The target is a BPL/LPL catalytic domain-containing protein from Sphingobacterium.

Target sequence: MGQSLITLERVASTNDYFKDNLSKFKPQDEGSAILAVEQFAGKGQRGNIWTSEPGKNITTSILLYPHFLAINQQFSLSCAISLGIFNWIKTKTDQKVHIKWPNDIYVNDEKIAGILIENNIKGYQIATSIIGIGINVNQINFENSNHITSLRSITGVNEPYVIADLAQELYVFLDMEYKRLQNGDHEKQLIAYNQHLFRKDEWRKYKVHEEEMIGKIIEVHANGLLQIEIENELNEFSLQEIRYIL

Starting binder: MRETLKELADKYGVDVERVEDGFEFWPKGNADFISQWLTVEFDDDVDDEDNVDWDVAELILELLSTMR

Structure prediction before any mutation:
């Protein structure tokens, strides 16, 4: 990943750049990356805005051709990418790093990274996957939340990180996990994902269908559902059925 | 198919939008997650939704709603 790198000074969305230019790429271009200095219309979800100070953070997209995956195995890709980011961030700090289901990375109780996967389905195949990754690196001031952090905030270093150098490190970690996935290691990757799951085995508040409930996260299953114990019963939830109360 | 793709997607809690070469699907609500772009080759002489493989569309909708 990242051996073919396109660096853009300014773009609306790095994912949309791949989507709009997809005809210029072929399966041999797998792992091509886009790194943006400024992204001014980034997506977290439809209707949400991902914002980043120009030049301060990693804003990247990676093009994959995961033809070895069935459509219903998409969560295995999310696990691999999440582990790649998790493992890389662990090299930067001794603080507690967790994976917040489904695809956020937290340091302590604060978000440091987010992942957006956009799959192009053609027939019964995932023809391409565009992996959007935002990682807070040098930014210190966040307008909207006490629940967002950056590498510079958690490490306290005086000199800003060099974004391009960190991005190249990140691509190595992502490539390692993607190759493990290609080699059939998805069960071990899911075990590792669950070992680092934010709030695993802790009794905490969640919102389920507009009602607050106390639950204990048990694990995430291979199909991507979250298993939570509520009132001595095990329940499974999709992303649409449950929200964390932070 | 009597209902539209949008009406079917709404039953699963999924938004859908027609784009240049297909349909884009994403789950309603918040959080950073995943979307699906179903590629369809449109014929000029038929309804855009007639080119959709509805078994594939329903698989996408089930996946985005339940991860199953």
């Amino acid at each position: 990943m990242g051996q073919s790198l396109i660096t853009l000074e300014r773009v609306a969305s790095t994912n949309d750049y791949f989507k709009d230019n997809l005809s210029k790429f072929k399966p041999q271009d797998e792992g091509s990356a886009i790194l943006a200095v400024e992204q001014f219309a980034g997506k977290g979800q439809r209707g949400n805005i991902w914002t980043s100070e120009p030049g301060k953070n990693i804003t990247t997209s990676i093009l994959l051709y995961p033809h070895f995956l069935a459509i219903n195995q998409q969560f295995s890709l999310s696990c691999a990418i999440s582990l790649g980011i998790f493992n890389w961030i662990k090299t930067k700090t001794d603080q507690k790093v967790h994976i917040k289901w489904p695809n956020d990375i937290y340091v302590n109780d604060e978000k440091i990274a987010g992942i957006l996967i956009e799959n192009n389905i053609k027939g019964y195949q995932i023809a391409t996957s565009i992996i959007g990754i935002g990682i807070n690196v040098n930014q210190i001031n966040f307008e909207n939340s006490n629940h967002i952090t950056s590498l510079r905030s958690i490490t306290g270093v005086n000199e800003p990180y060099v974004i391009a150098d960190l991005a190249q490190e990140l691509y190595v970690f992502l490539d390692m996990e993607y190759k493990r996935l290609q080699n059939g290691d998805h069960e071990k990757q899911l075990i590792a994902y669950n070992q680092h799951l934010f709030r695993k085995d802790e009794w905490r508040k969640y919102k389920v269908h507009e009602e607050e409930m106390i639950g204990k996260i048990i694990e995430v299953h291979a199909n991507g559902l979250l298993q939570i114990e509520i009132e001595n019963e095990l329940n499974e939830f999709s992303l649409q059925e449950i929200r964390y109360i932070l | 198919m009597r209902e539209t793709l949008k009406e079917l997607a709404d039953k699963y809690g999924v938004d859908v939008e027609r784009v240049e070469d297909g349909f884009e699907f994403w789950p309603k609500g918040n959080a950073d997650f995943i979307s699906q772009w179903l590629t369809v080759e449109f014929d000029d002489d038929v309804d855009d939704e007639d080119n959709v493989d509805w078994d594939v569309a329903e698989l996408i909708l089930e996946l985005l709603s339940t991860m199953r």

Every structure and effect described here comes from a computer prediction, not a measurement.

Round 1 makes the swap Asp32Leu in a loop of the starting binder, our baseline, where the aspartate only grazes target Gly44 and Gln45. Predicted binding strength seems lower than for the baseline, so the swap is dropped. The variant has no reliable placement on the target, and such slight original contacts do little to explain the loss.

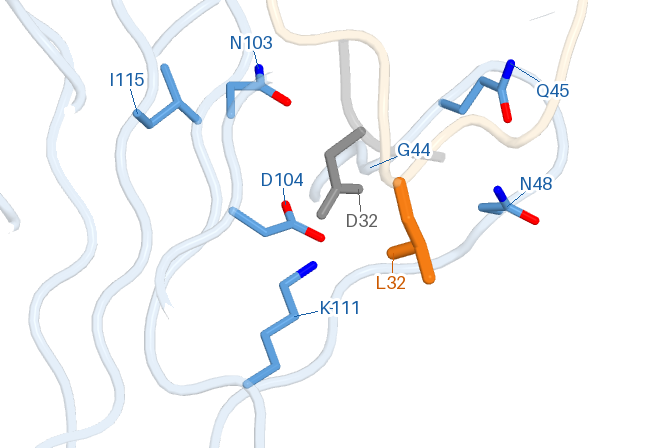
Asp32Leu overlaid on the earlier pose, with the old side chain gray, the new one orange, and target residues including Gly44 and Gln45 blue. These views use one predicted model apiece and draw its polar contacts as dashes; only those that persist from model to model count as bonds in the text.

Round 2 tries Pro27Glu in the binder's second strand, where the proline rests against target Gln240. With this swap applied, predicted binding is reduced, and Pro27 stays. The new contacts are uncertain. Proline restricts the backbone and offers a compact nonpolar surface, and a flexible, charged glutamate may supply neither.

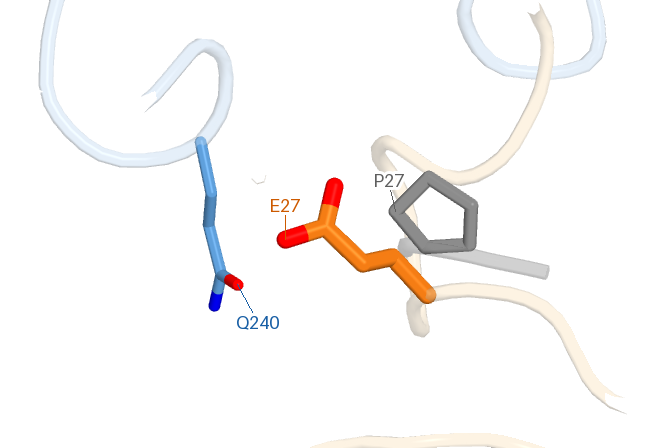
Pro27Glu beside target Gln240.

Round 3 returns to the binder's loop aspartate, at the fringe of target Gly44 and Gln45, with Asp32Ile. Binding is expected to decrease sharply relative to the baseline, which stands. No dependable pose emerges. Since leucine also loses, this loop may prefer a polar residue, and isoleucine's branching next to the backbone could add strain.

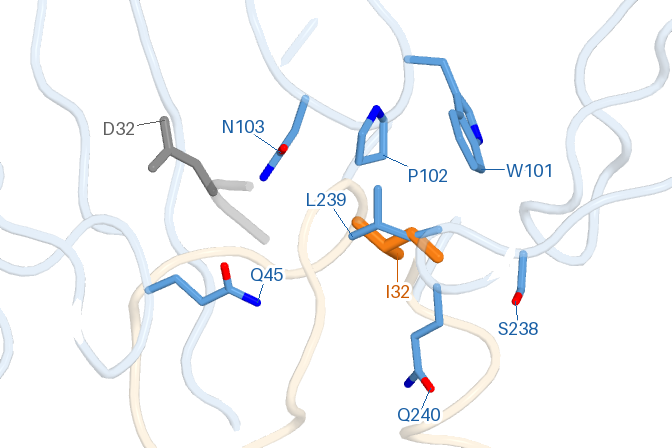
Asp32Ile overlaid on the earlier pose, with target Gln45, Pro102, Asn103 and Leu239.

Round 4 pairs Phe33Leu with Val56Ala. The binder's loop residue Phe33 shares a backbone hydrogen bond with target Ile117, while Val56, in its second helix, leans on target Tyr124. Modelled binding seems weaker than for the baseline, and neither swap is kept. The pose is unresolved. Alanine may be too short to reach the tyrosine, but the two effects cannot be separated.

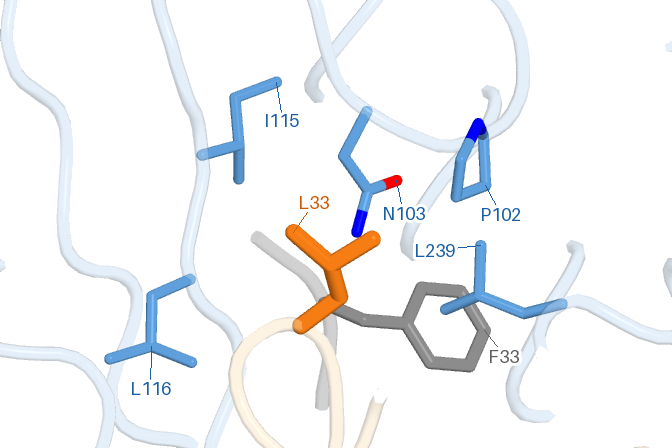
Phe33Leu among target Pro102, Asn103, Ile115 and Leu239.

Round 5 combines Gly29Thr and Asp32Tyr in the binder's loop. Both original residues brush target Gln45, and the aspartate also skims Gly44. With the pair applied, computed binding is reduced, so the baseline holds. There is no trustworthy pose to inspect. Another bulky replacement for Asp32 could be responsible, as could the loss of glycine's backbone freedom.

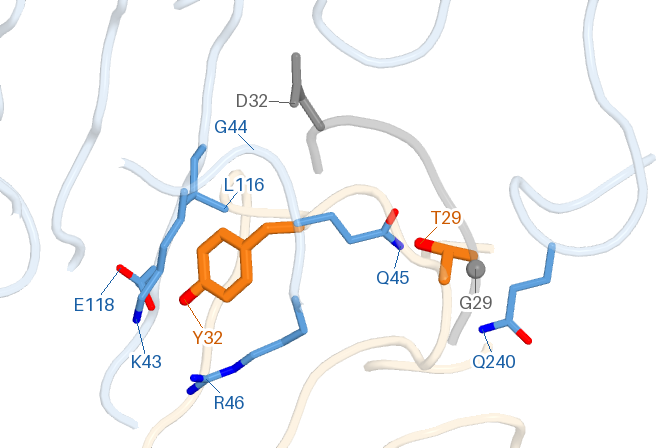
Gly29Thr and Asp32Tyr overlaid on the earlier pose, near target Gly44, Gln45 and Arg46.

Round 6 tests Thr39Asn in the binder's third strand. The threonine hydrogen bonds to target Asn120 and pairs its backbone with Ile121. Binding is expected to fall relative to the baseline, and the swap is set aside. The variant's placement is uncertain. Although both side chains are polar, asparagine favors strands less, which may loosen the pairing.

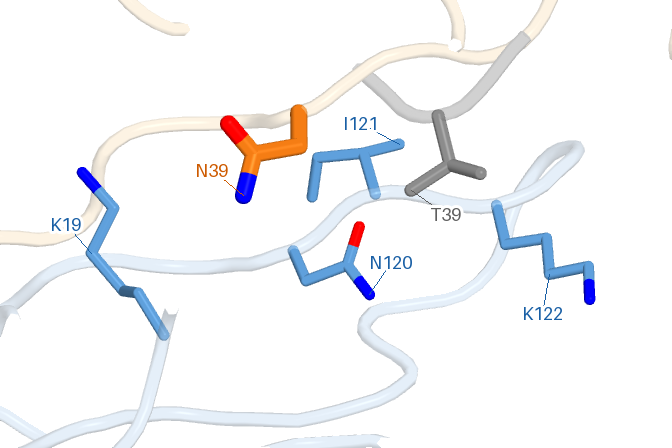
Thr39Asn overlaid on the earlier pose, with target Asn120, Ile121 and Lys122.

Round 7 puts Ile34Ser into the same strand, where the isoleucine nestles against target Gln74 and Ile117. Predicted binding seems weaker than for the baseline, so Ile34 remains. No new contacts can be assigned with confidence, but a small, polar serine probably leaves that packing space unfilled.

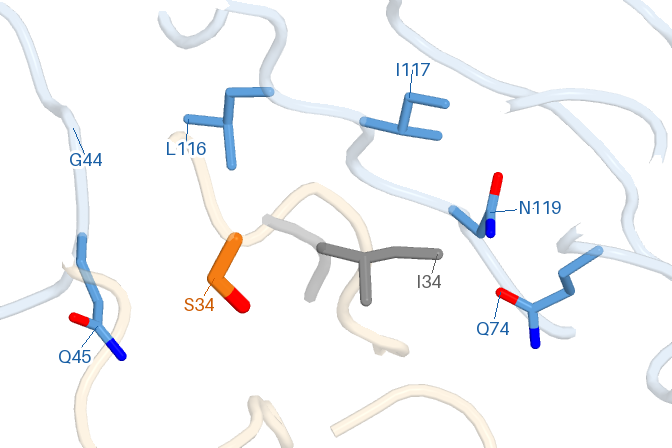
Ile34Ser overlaid on the earlier pose, with target Gln74, Ile117 and Asn119.

Round 8 changes the binder's second helix with Asp55Val and Thr66Tyr. Asp55 lies just within reach of target Tyr124, and Thr66 lightly touches target Leu225 and Ser238. With both applied, modelled binding is reduced, and both are discarded. The pose is again uncertain, and the faint original contacts don't tell us which swap matters.

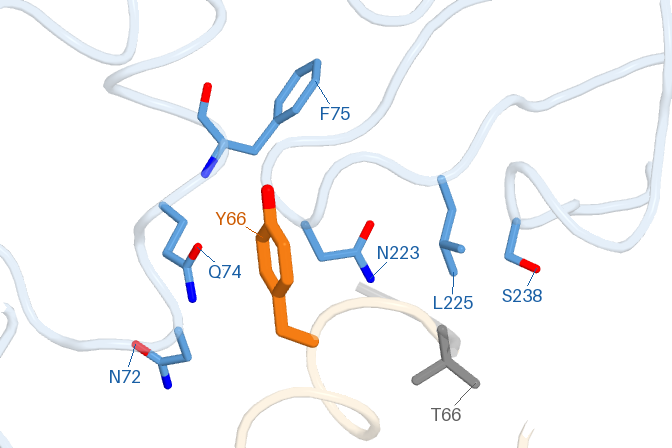
Thr66Tyr overlaid on the earlier pose, with target Phe75, Leu225 and Ser238.

Round 9 tries Gln36Phe in the binder's third strand, replacing a side chain that hydrogen bonds to target Gln74. Binding is expected to increase, and this variant becomes the baseline. Phe36 lies against target Gln74, Asn119 and Ile121. Next door, binder Trp37 gains packing with target Asn119 and Ile130, plus a backbone hydrogen bond to Asn120. The broad ring likely covers this partly nonpolar patch well enough to outweigh glutamine's lost hydrogen bond.

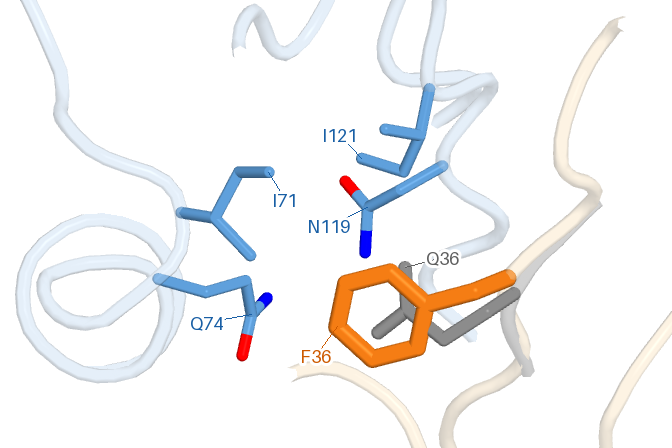
Gln36Phe with target Ile71, Gln74, Asn119 and Ile121.

Round 10 combines Trp37Phe and Thr39Glu on that strand. Trp37 spreads across target Lys19, Leu22, Glu118, Asn119, Asn120 and Ile130, while Thr39 bonds to target Asn120 and Ile121 and touches Lys122. Computed binding seems weaker than for the baseline, so neither is adopted. The backbone pairing survives and Glu39 forms a salt bridge with target Lys122, but Phe37 packs only against Asn120. The new charge pair apparently cannot offset the other changes, though neither swap is isolated.

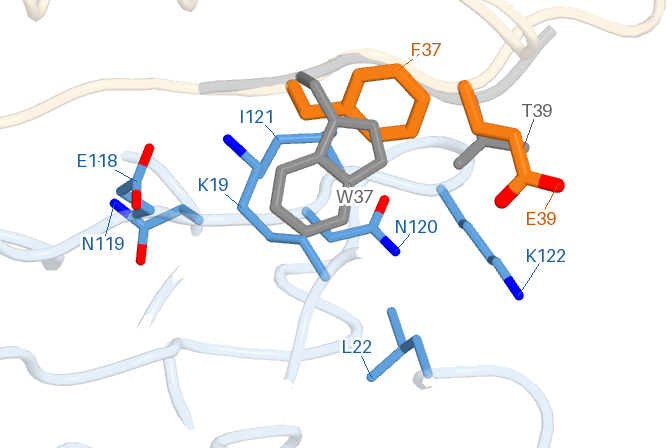
Trp37Phe and Thr39Glu with target Lys19, Leu22, Asn120 and Lys122.

Round 11 tests Phe36Ile with Leu38Met. Both original binder strand residues contact target Ile121, and the phenylalanine also reaches Gln74 and Asn119. With these swaps, predicted binding is reduced, and the baseline is unchanged. Ile36 retains only the Ile121 contact, and Met38 hardly reaches the target. Binder Leu63 also shifts from target Ile71 and Asn72 to Gln74. All these binder side chains are hydrophobic, which suggests that shape matters here too.

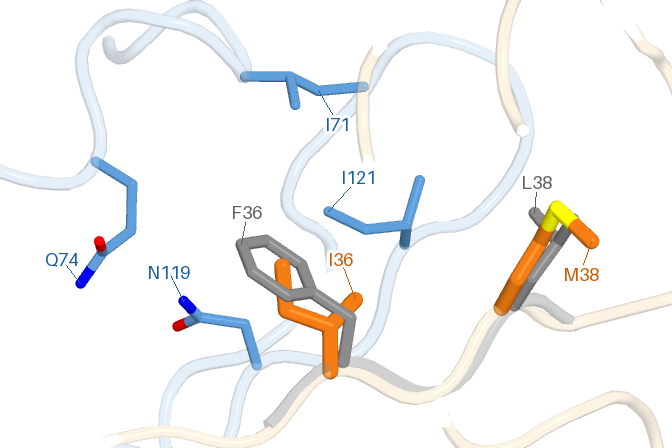
Phe36Ile and Leu38Met with target Ile71, Gln74, Asn119 and Ile121.

Round 12 makes Trp37Thr alone, replacing the binder's large ring that touches target Lys19, Leu22, Ile130 and the strand from Glu118 to Asn120. Binding is expected to rise, so Thr37 joins the baseline. It keeps just the backbone bonds to target Asn119 and Ile121. Binder Ser35 loses its hydrogen bond to target Glu118 but gains a backbone one to Asn119, and binder Thr39 adds a bond to the backbone of target Ile121. Threonine suits strands, so better pairing may be worth more than the ring's packing.

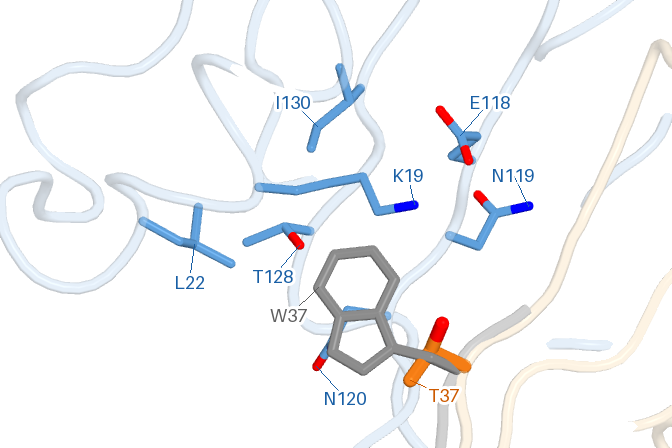
Trp37Thr with target Lys19, Leu22, Asn119 and Ile130.

Round 13 pairs Asp32Asn with Thr39Phe. In the current baseline, binder Asp32 forms a salt bridge with target Arg46, and Thr39 engages target Asn120, Ile121 and Lys122. Predicted binding strength seems level with the baseline, which is retained. Asn32 still touches Arg46 without the salt bridge, Phe39 keeps the backbone pairing and the Lys122 contact, and binder Ala31 picks up target Leu239. The lost polar contacts may be dispensable, or opposing effects may cancel.

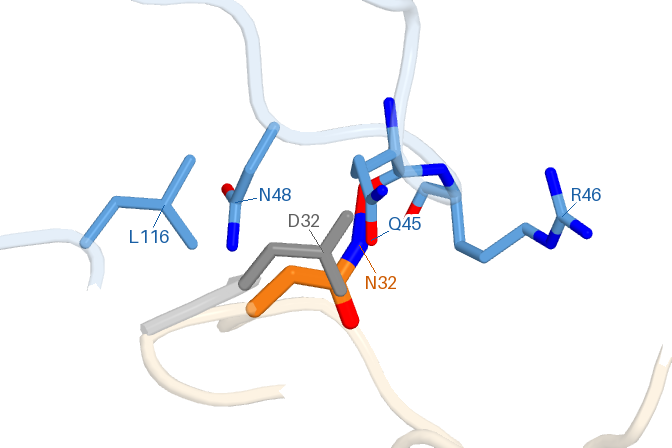
Asp32Asn with target Gln45, Arg46, Asn48 and Leu116.

Round 14 brings Thr66Pro and Met67Tyr to the end of the binder's second helix. Thr66 sits against target Leu225, and Met67 against target Gln74 and Phe75. With both applied, modelled binding is enhanced, and the pair is carried forward. Pro66 contacts target Gly224 and Leu225 and shares a backbone hydrogen bond with Leu239, while Tyr67 meets target Pro102. Binder Arg68 trades packing against target Gln240 for a backbone bond to Ser238. The tail probably seats better, though neither swap can take sole credit.

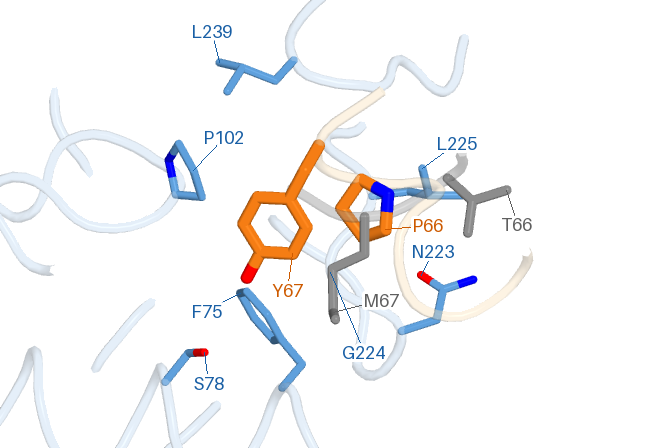
Thr66Pro and Met67Tyr, with the old binder overlaid on the new pose, near target Pro102, Gly224, Leu225 and Leu239.

Round 15 tries Glu24Asp with Leu38Arg. Glu24, in the binder's second strand, forms salt bridges with target Lys19, Lys43 and Arg46 while lying near the like-charged Glu118. Binder Leu38 covers target Ile121. Binding is expected to drop steeply relative to the baseline, so both swaps are rejected. No reliable pose remains. The shorter aspartate may struggle to reach its partners, arginine may force a charge into hydrophobic packing, or both.

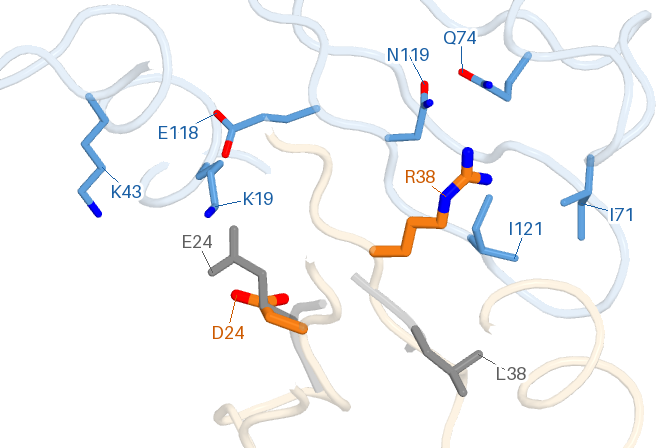
Glu24Asp and Leu38Arg with target Lys19, Lys43, Glu118 and Ile121.

Round 16 combines Phe33Leu and Thr39Glu. Binder Phe33 touches target Pro102 and Leu239 and makes backbone bonds to Asn103 and Ile117, while Thr39 still engages target Asn120, Ile121 and Lys122. Predicted binding strength seems higher, making this the new baseline. Leu33 keeps the backbone bonds without the ring's packing, and binder Asp32 gains a hydrogen bond to target Asn48. Glu39 stretches along target Asn120 to Lys122, preserving the Asn120 bond and backbone pairing. Both swaps appeared in losing pairs earlier, so their value may depend on context, or their former partners caused those losses.

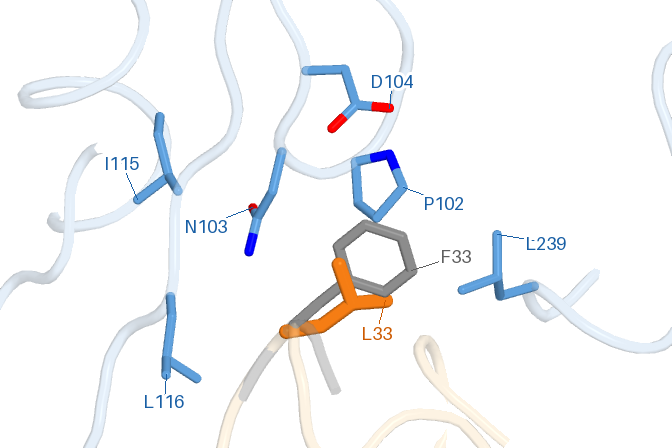
Phe33Leu with target Pro102, Asn103, Leu116 and Leu239.

Round 17 pairs Thr37Phe with Leu59Ala. Binder Thr37 bonds through its backbone to target Asn119 and Ile121, and Leu59 reaches from the second helix to target Ile71. With these applied, computed binding is greatly reduced, and the baseline stays. Phe37 keeps the pairing and leans on target Asn120, while binder Glu39 loses its hold on that residue and Asp32 loses its bond to target Asn48. Ala59 makes no lasting contact. The ring may displace Glu39 while alanine leaves a gap, but their shares of the loss are unknown.

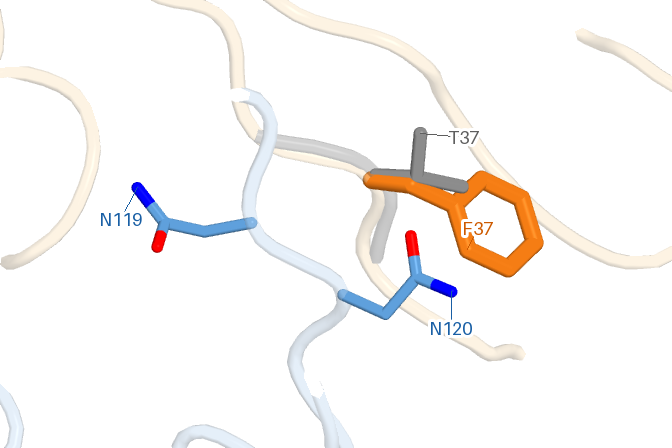
Thr37Phe beside target Asn119 and Asn120.

The best design is the one from round 16, predicted to bind far better than the start. It carries Phe33Leu, Gln36Phe, Trp37Thr, Thr39Glu, Thr66Pro and Met67Tyr.

Final binder: MRETLKELADKYGVDVERVEDGFEFWPKGNADLISFTLEVEFDDDVDDEDNVDWDVAELILELLSPYR

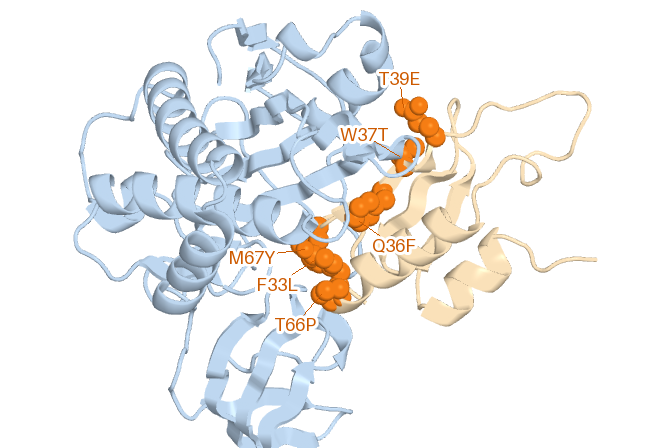
The whole final complex, with the target pale blue, the binder pale orange, and side chains that differ from the start as orange spheres.

The predictions favor a binder that pairs its backbone, at positions 33, 35, 37 and 39, with the target strand from Ile117 to Ile121. Along that stretch, single swaps support an aromatic ring at binder position 36, a compact, strand-friendly threonine at 37, and isoleucine over serine at 34. Position 39 accommodates threonine or, alongside Leu33, glutamate.

Around this core, the evidence comes from modelled contacts and paired swaps. These favor hydrophobic binder residues at 38 and 60 against target Ile121, at 59 and 63 against Ile71, and at 56 against Tyr124. They also favor binder Glu24 facing target Lys19 and Lys43, and a tail with Pro66 and Tyr67 seated by target Leu225 and Pro102.

On the binder, the predictions argue against hydrophobic replacements for Asp32, glutamate in place of Pro27, and asparagine at 39. Less directly, they discourage phenylalanine at 37, arginine at 38, and trimming the helix's packing residues to alanine.